User: The target is a NUDIX domain-containing protein from Hyphomicrobiales: MLLQRGMTFGVRIIALNAEGQVLLVRHGYTPGWHLPGGGVDYRETAEQAVRRELEEETGYRVAGGLTLRGLAYNTRQWKGDHVAVFHTAAVEKVRDVSPTFEIAEIGFFAPDALPEGTTKGTRARLTEWQTGQDVDPYWA

The starting design is a 64-residue minibinder: MTDKITIDLDELVELIRDDPDMEPLSPHIVFKPAPGAPGLRVDVRFASPEARAAFEAILRRHRQ

This is the structural model for those sequences.
Amino acid sequence: MLLQRGMTFGVRIIALNAEGQVLLVRHGYTPGWHLPGGGVDYRETAEQAVRRELEEETGYRVAGGLTLRGLAYNTRQWKGDHVAVFHTAAVEKVRDVSPTFEIAEIGFFAPDALPEGTTKGTRARLTEWQTGQDVDPYWA
Amino acid sequence: MTDKITIDLDELVELIRDDPDMEPLSPHIVFKPAPGAPGLRVDVRFASPEARAAFEAILRRHRQ
Repeated sequence: MLLQRGMTFGVRIIALNAEGQVLLVRHGYTPGWHLPGGGVDYRETAEQAVRRELEEETGYRVAGGLTLRGLAYNTRQWKGDHVAVFHTAAVEKVRDVSPTFEIAEIGFFAPDALPEGTTKGTRARLTEWQTGQDVDPYWA
Repeated sequence: MTDKITIDLDELVELIRDDPDMEPLSPHIVFKPAPGAPGLRVDVRFASPEARAAFEAILRRHRQ
């Protein structure tokens, strides 16, 4: 009967191009721009999940080193979520992606010129990275 | 007793998903990336000795 109260585990990635711009996604029906990511499937590691989600959502693949920035606990959900935040300084495009029901748009943005509607949690993670601070253990 | 326990990130993912005793414990622990090894590792830090003991029990039964 463990199915009634399981917690989830997700991954997000700060993925940069050579110009130092961050790759963000906007879902078709969910407001706001946010970091690429998603849930970790039972058959994969967190690293496999973040690589899969980045490619699926954006058509980009990690091309440099992949590091763990930290983990945050999202207390805004009824049961709570943990999220691992990754970072890579290099991505390469491996296919074009078309808008879908889930992903309406992707874009690269300078960290000091984020698009309108960038989520609070996304801004927090980017500020932490830019200033050399640890990831806040509580996802805003 | 140390202030932290270091585990693989993937082991932590399994604990969080599979053991319901992690839910009440999560607000009393903090996870930080551990430096060094080629794999992704996590330092687990605790707000109290009770939180550490609870986590150790979860970890022990997972590893058996």

How does it sit on the target?

Reply: The binder's first helix lays L9, V13 and I16 across a largely hydrophobic surface that includes target M7, F9, A46 and L68. Binder S26, on the second helix, hydrogen-bonds to target H82. The second strand runs past target L71 and P137, and binder loop residue L40 meets target E47 and F86. All structures and outcomes here are computed, not measured, and real binding may differ.

User: What do binder edits R17M and F31L do?

Reply: R17, on the first helix, hydrogen-bonds to the target's D41 backbone, while F31, on the second strand, touches target L71 and H82. The variant ranks higher, and both edits carry forward. M17 rests against target F9 and V40, L31 keeps target L71, and new backbone hydrogen bonds join binder I16 and M17 to target M7 and G6. Methionine probably suits this hydrophobic patch, though neither edit is tested alone.

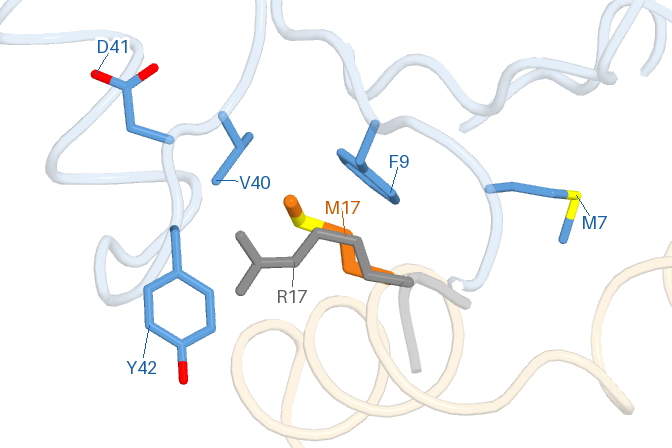
R17M near target F9, V40 and D41, with the old side chain gray, the new one orange and target residues blue. Only one of the repeated predictions is pictured each time, with dashes for its possible hydrogen bonds; the description keeps to bonds found in a majority of the models.

User: How about T2S with V13I?

Reply: T2, in a loop, has no lasting target contact, and V13, on the first helix, touches target F9. This variant is predicted to bind worse than the best design so far. I13 still reaches F9, but the binder shifts and loses its backbone bond to target M7. The added bulk may be responsible, although T2S could contribute.

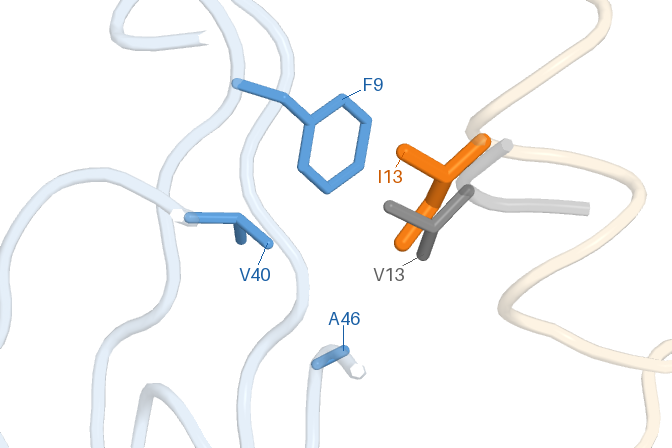
V13I near target F9, V40 and A46.

User: And E23D?

Reply: E23, on the second helix, lies against target M7. The modelled interface deteriorates. D23 only grazes target Y73 and G80, and the backbone bond to target M7 disappears. Since the charge is unchanged, shorter reach is the likely cause.

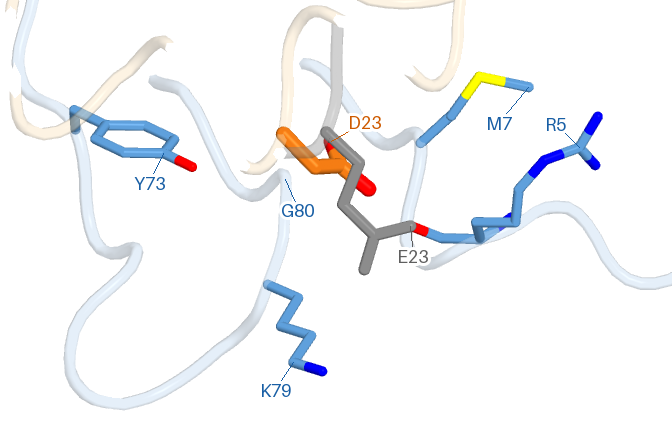
E23D near target M7, Y73 and G80.

User: What happens with S26M?

Reply: S26 sits among target M7, Y73 and H82, hydrogen-bonding to the histidine. The variant ranks lower. M26 keeps Y73 and H82 as neighbours but lacks the bond, and binder P27 leaves target Y73, suggesting crowding.

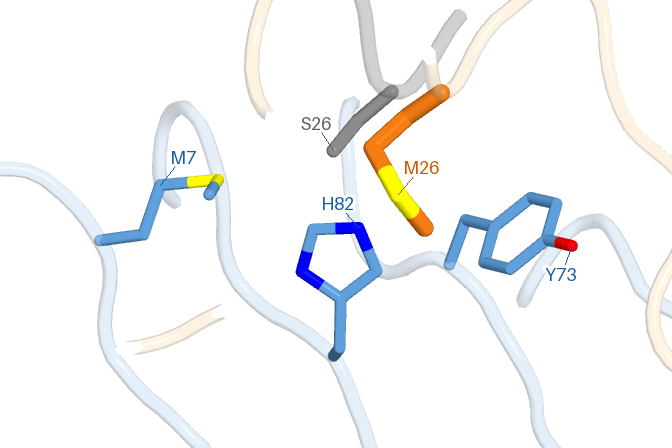
S26M near target M7, Y73 and H82.

User: What about S26A?

Reply: This removes the hydroxyl that bonds to target H82. The ranking is about the same, and serine stays. A26 touches only target Y73, so a small residue seems tolerable in this design even without the bond.

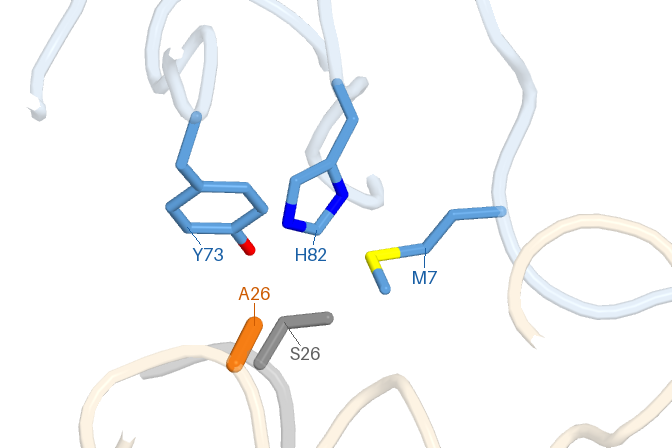
S26A beside target M7, Y73 and H82.

User: What does L40F do?

Reply: L40 reaches from its loop to target E47, T67 and F86. The edit is predicted to stabilize the complex and is kept. F40 retains those partners and adds target L66 and L68, while binder P33 gains target L71. The broad ring probably covers this surface more fully.

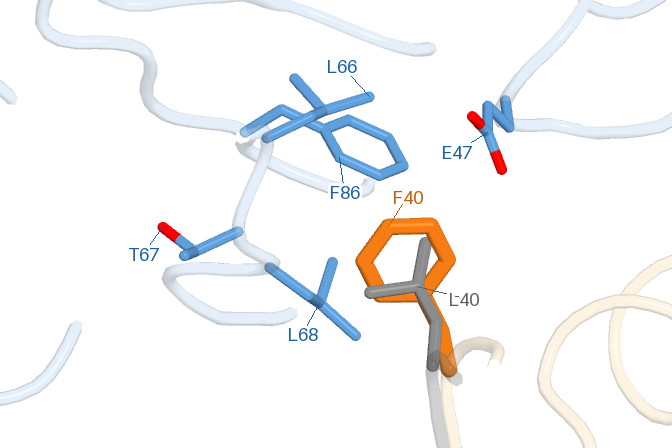
L40F near target E47, L66, T67, L68 and F86.

User: And F40G?

Reply: F40 spans target E47, L66, T67, L68 and F86. The variant is inferior by the score. Glycine holds none of these contacts, presumably because it has no side chain to bury.

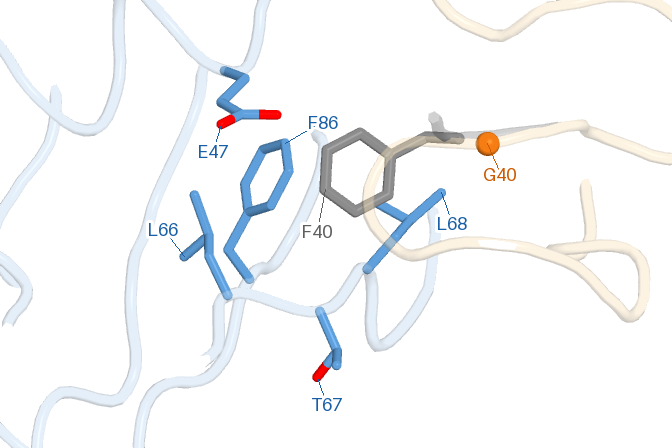
F40G near target E47, L68 and F86.

User: How do S26F and P27V fare together?

Reply: S26 bonds to target H82, and both it and loop residue P27 touch target Y73. The pair ranks lower. F26 stays against Y73 and H82 without the bond, and V27 loses hold of the target. Either the bulky ring or the loss of proline's rigidity could be responsible.

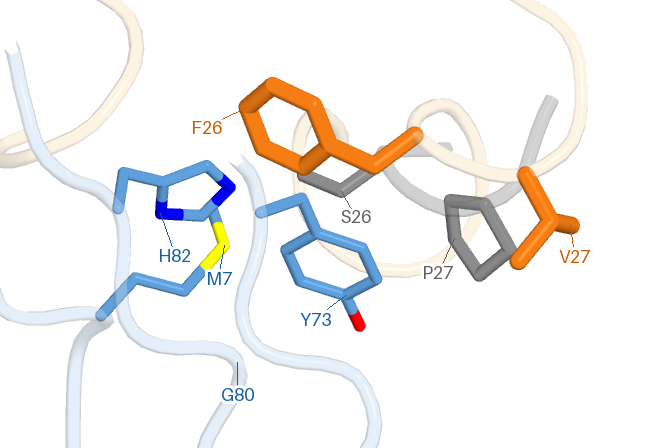
S26F and P27V near target M7, Y73 and H82.

User: What about L12V with I29D?

Reply: L12, on the first helix, brushes target L71, and I29, on the second strand, brushes target Y138. The variant is predicted to bind far worse. V12 still skims L71, D29 has no stable contact, and the bond between binder S26 and target H82 is lost. Shrinking one hydrophobic residue and charging another may disturb the binder's own fold, but their effects can't be separated.

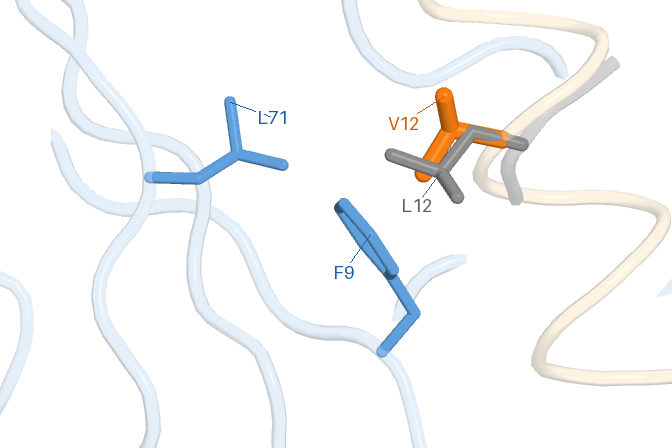
L12V near target F9 and L71.

User: And S26E with F40S?

Reply: S26 touches target Y73 and H82, while F40 covers the patch around target L68 and F86. The modelled interface deteriorates sharply. E26 still hydrogen-bonds to H82, but S40 keeps only L68, and the first helix loses contacts with target M7 and V40. Losing the ring plausibly matters, though the larger, charged glutamate may too.

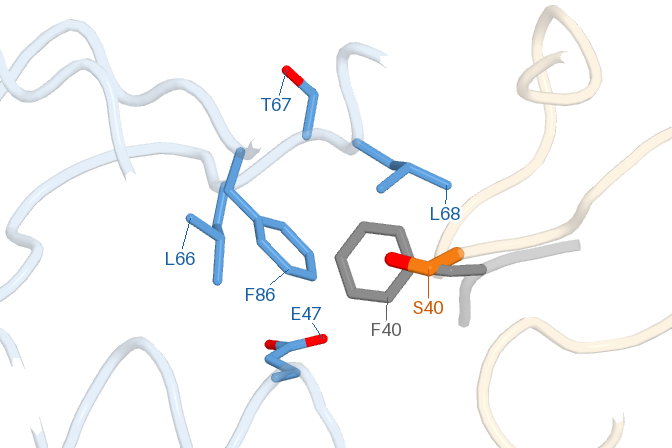
F40S near target E47, L68 and F86.

User: What does I16F do?

Reply: I16, on the first helix, contacts target M7, F9 and H82. Predicted binding is essentially unchanged, so isoleucine stays. F16 meets the same residues, with a backbone bond to M7, suggesting that a ring fits but adds little.

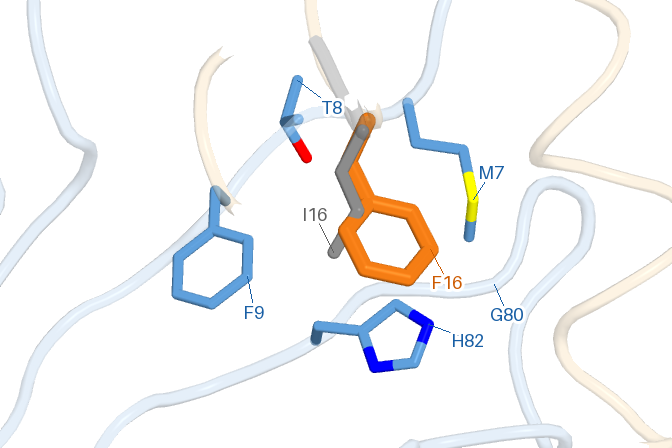
I16F near target M7, F9 and H82.

User: How about L9R?

Reply: L9, on the first helix, nestles against target A46 and L68. The variant ranks far lower. The binder can no longer be placed reliably, so new contacts are unknown. Burying a long, charged side chain on this hydrophobic patch is probably costly.

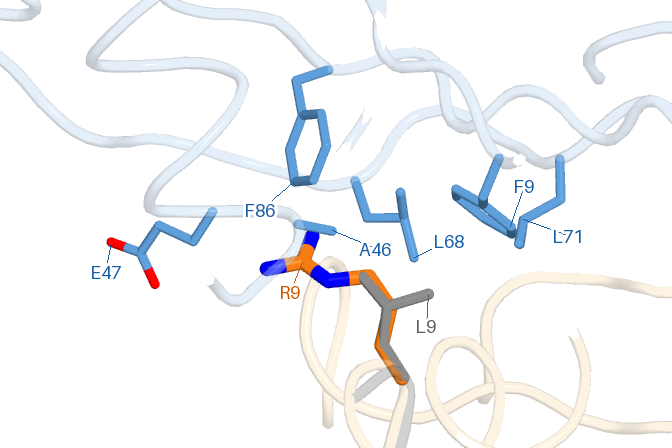
L9R, laid onto the earlier design's pose, near target A46, L68 and F86.

User: And P35N?

Reply: P35 lies in a loop with no persistent target contact. The variant is superior by the score and becomes the best design so far. N35 doesn't engage the target either, so contacts don't explain the gain.

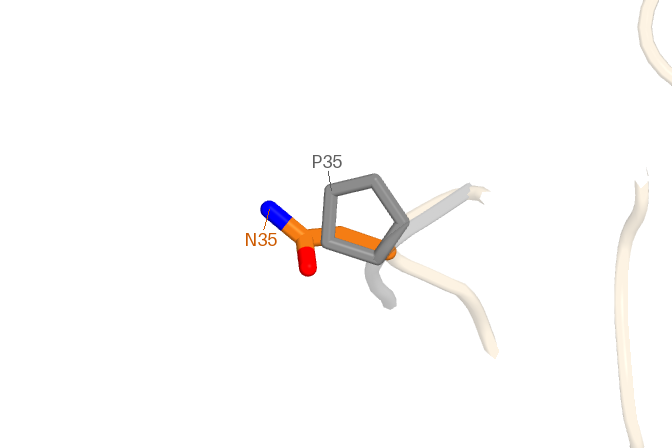
P35N, with no target residue near enough to draw.

User: What does S26A do in this design?

Reply: S26 still lies against target M7, Y73 and H82 and bonds to the last. Here the edit is predicted to destabilize the complex. A26 keeps only Y73, and binder P27 loses that same partner. These changes match the earlier alanine variant, so they don't account for the different outcome.

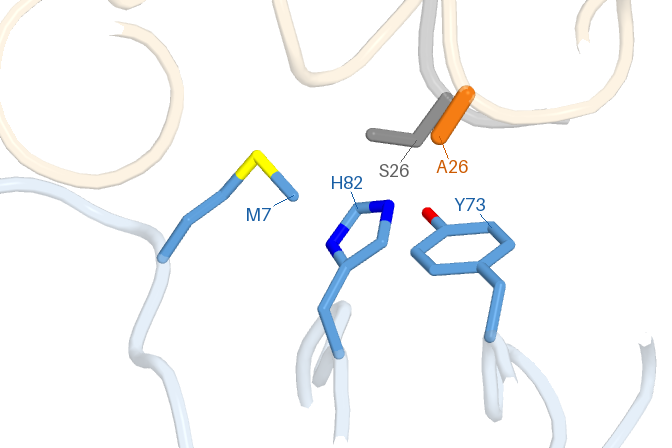
S26A near target M7, Y73 and H82.

User: What happens with M17V?

Reply: M17 touches target F9 and V40 and makes a backbone bond to target G6. Predicted binding is much worse. V17 only grazes target M7 and F9, and the bond is gone. Valine is likely too short, and its branching near the backbone suits helices poorly.

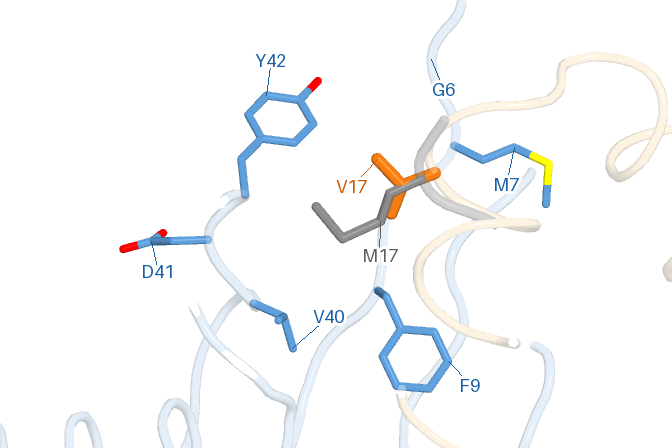
M17V near target G6, M7, F9 and V40.

User: And F40Y?

Reply: F40 covers target E47, L66, T67, L68 and F86. The variant ranks about level, and phenylalanine stays. Y40 keeps most of that packing and hydrogen-bonds to the target's L66 backbone. The ring seems to be what counts, and the new bond may merely repay the cost of taking the hydroxyl out of water.

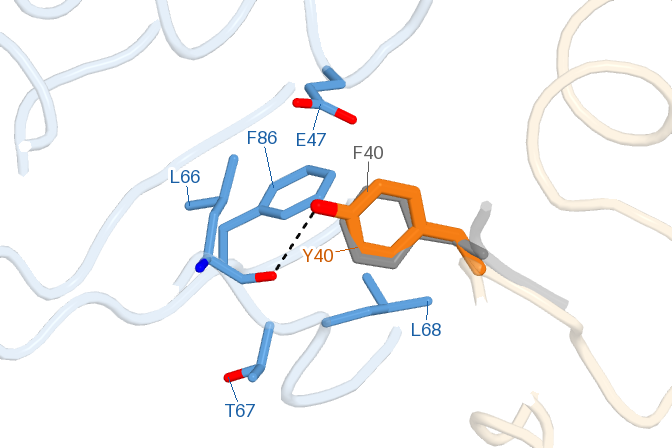
F40Y near target L66, L68 and F86.

User: How about S26L?

Reply: S26 has its bond to target H82 and its contacts with target M7 and Y73. The variant is far inferior by the score. L26 touches only Y73, and contacts with target V40 and P137 vanish elsewhere. Leucine's bulk may push the surfaces out of alignment.

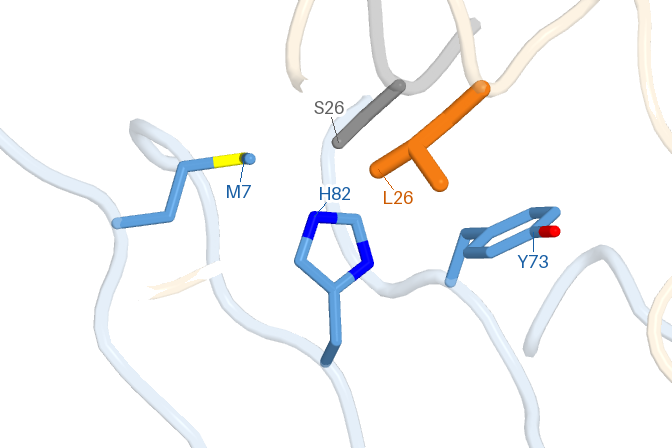
S26L near target M7, Y73 and H82.

User: And S26V?

Reply: This replaces the same serine between target M7, Y73 and H82. The variant ranks far lower. V26 keeps those neighbours but loses the hydrogen bond, and binder P27 parts from target Y73. Branching may strain the helix, since contacts alone hardly explain so large a drop.

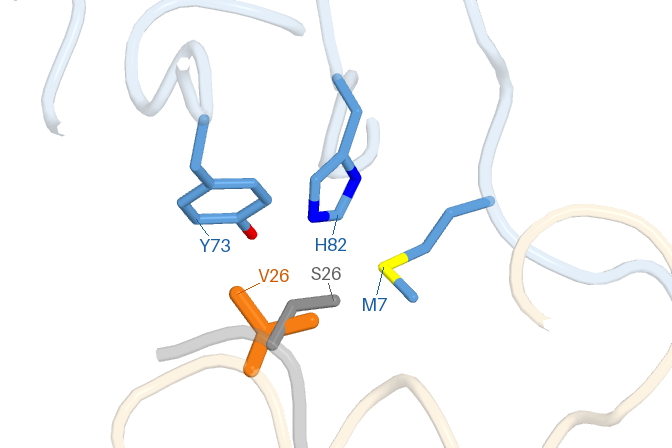
S26V near target M7, Y73 and H82.

User: What does P33W do?

Reply: P33, on the second strand, lies along target L68, R69, G70 and L71. The edit is predicted to destabilize the complex severely. No trustworthy arrangement emerges, probably because tryptophan can't fit where proline sits so close to the target strand.

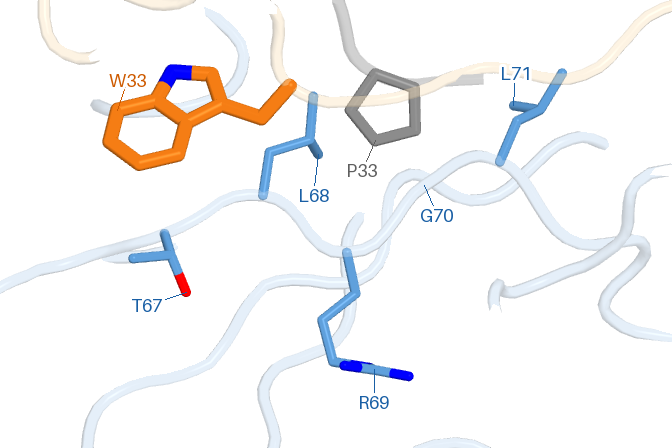
P33W near target L68, R69, G70 and L71.

User: Which design is best overall?

Reply: The one carrying R17M, F31L, P35N and L40F, which has a confidently predicted interface and ranks far higher than the start: MTDKITIDLDELVELIMDDPDMEPLSPHIVLKPANGAPGFRVDVRFASPEARAAFEAILRRHRQ

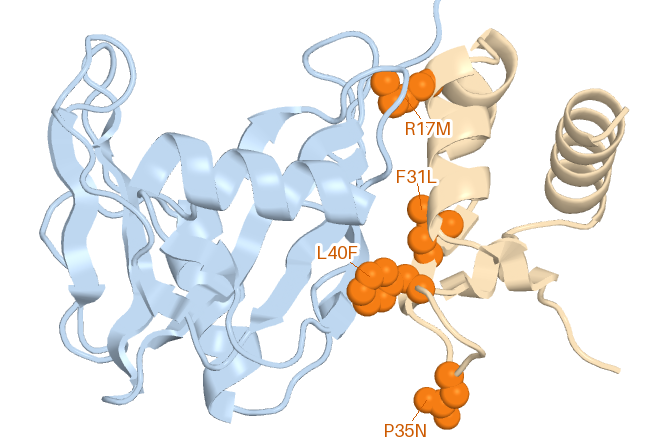
The final complex, with the target pale blue, the binder pale orange and side chains that differ from the start as orange spheres.

User: What does this target want from a binder?

Reply: The predictions favor a hydrophobic face on the binder's first helix: leucine at 9 against target A46 and L68, isoleucine or phenylalanine at 16 against target M7 and F9, and a long methionine at 17 reaching target F9 and V40. Backbone bonds to target G6 and M7 accompany that packing.

On the second helix, they favor glutamate over aspartate at 23 and a small, hydrogen-bonding serine at 26 beside target H82, where alanine at best breaks even. Further along, they favor compact proline at 33 against target L68 to L71 and an aromatic ring at 40 over target L68 and F86. Asparagine at 35 is preferred for unclear reasons.

They disfavor arginine at 9, a short branched residue at 17, larger side chains at 26, tryptophan at 33 and removal of the ring at 40. Binder L12 and I29 also look worth preserving, although they hardly touch the target.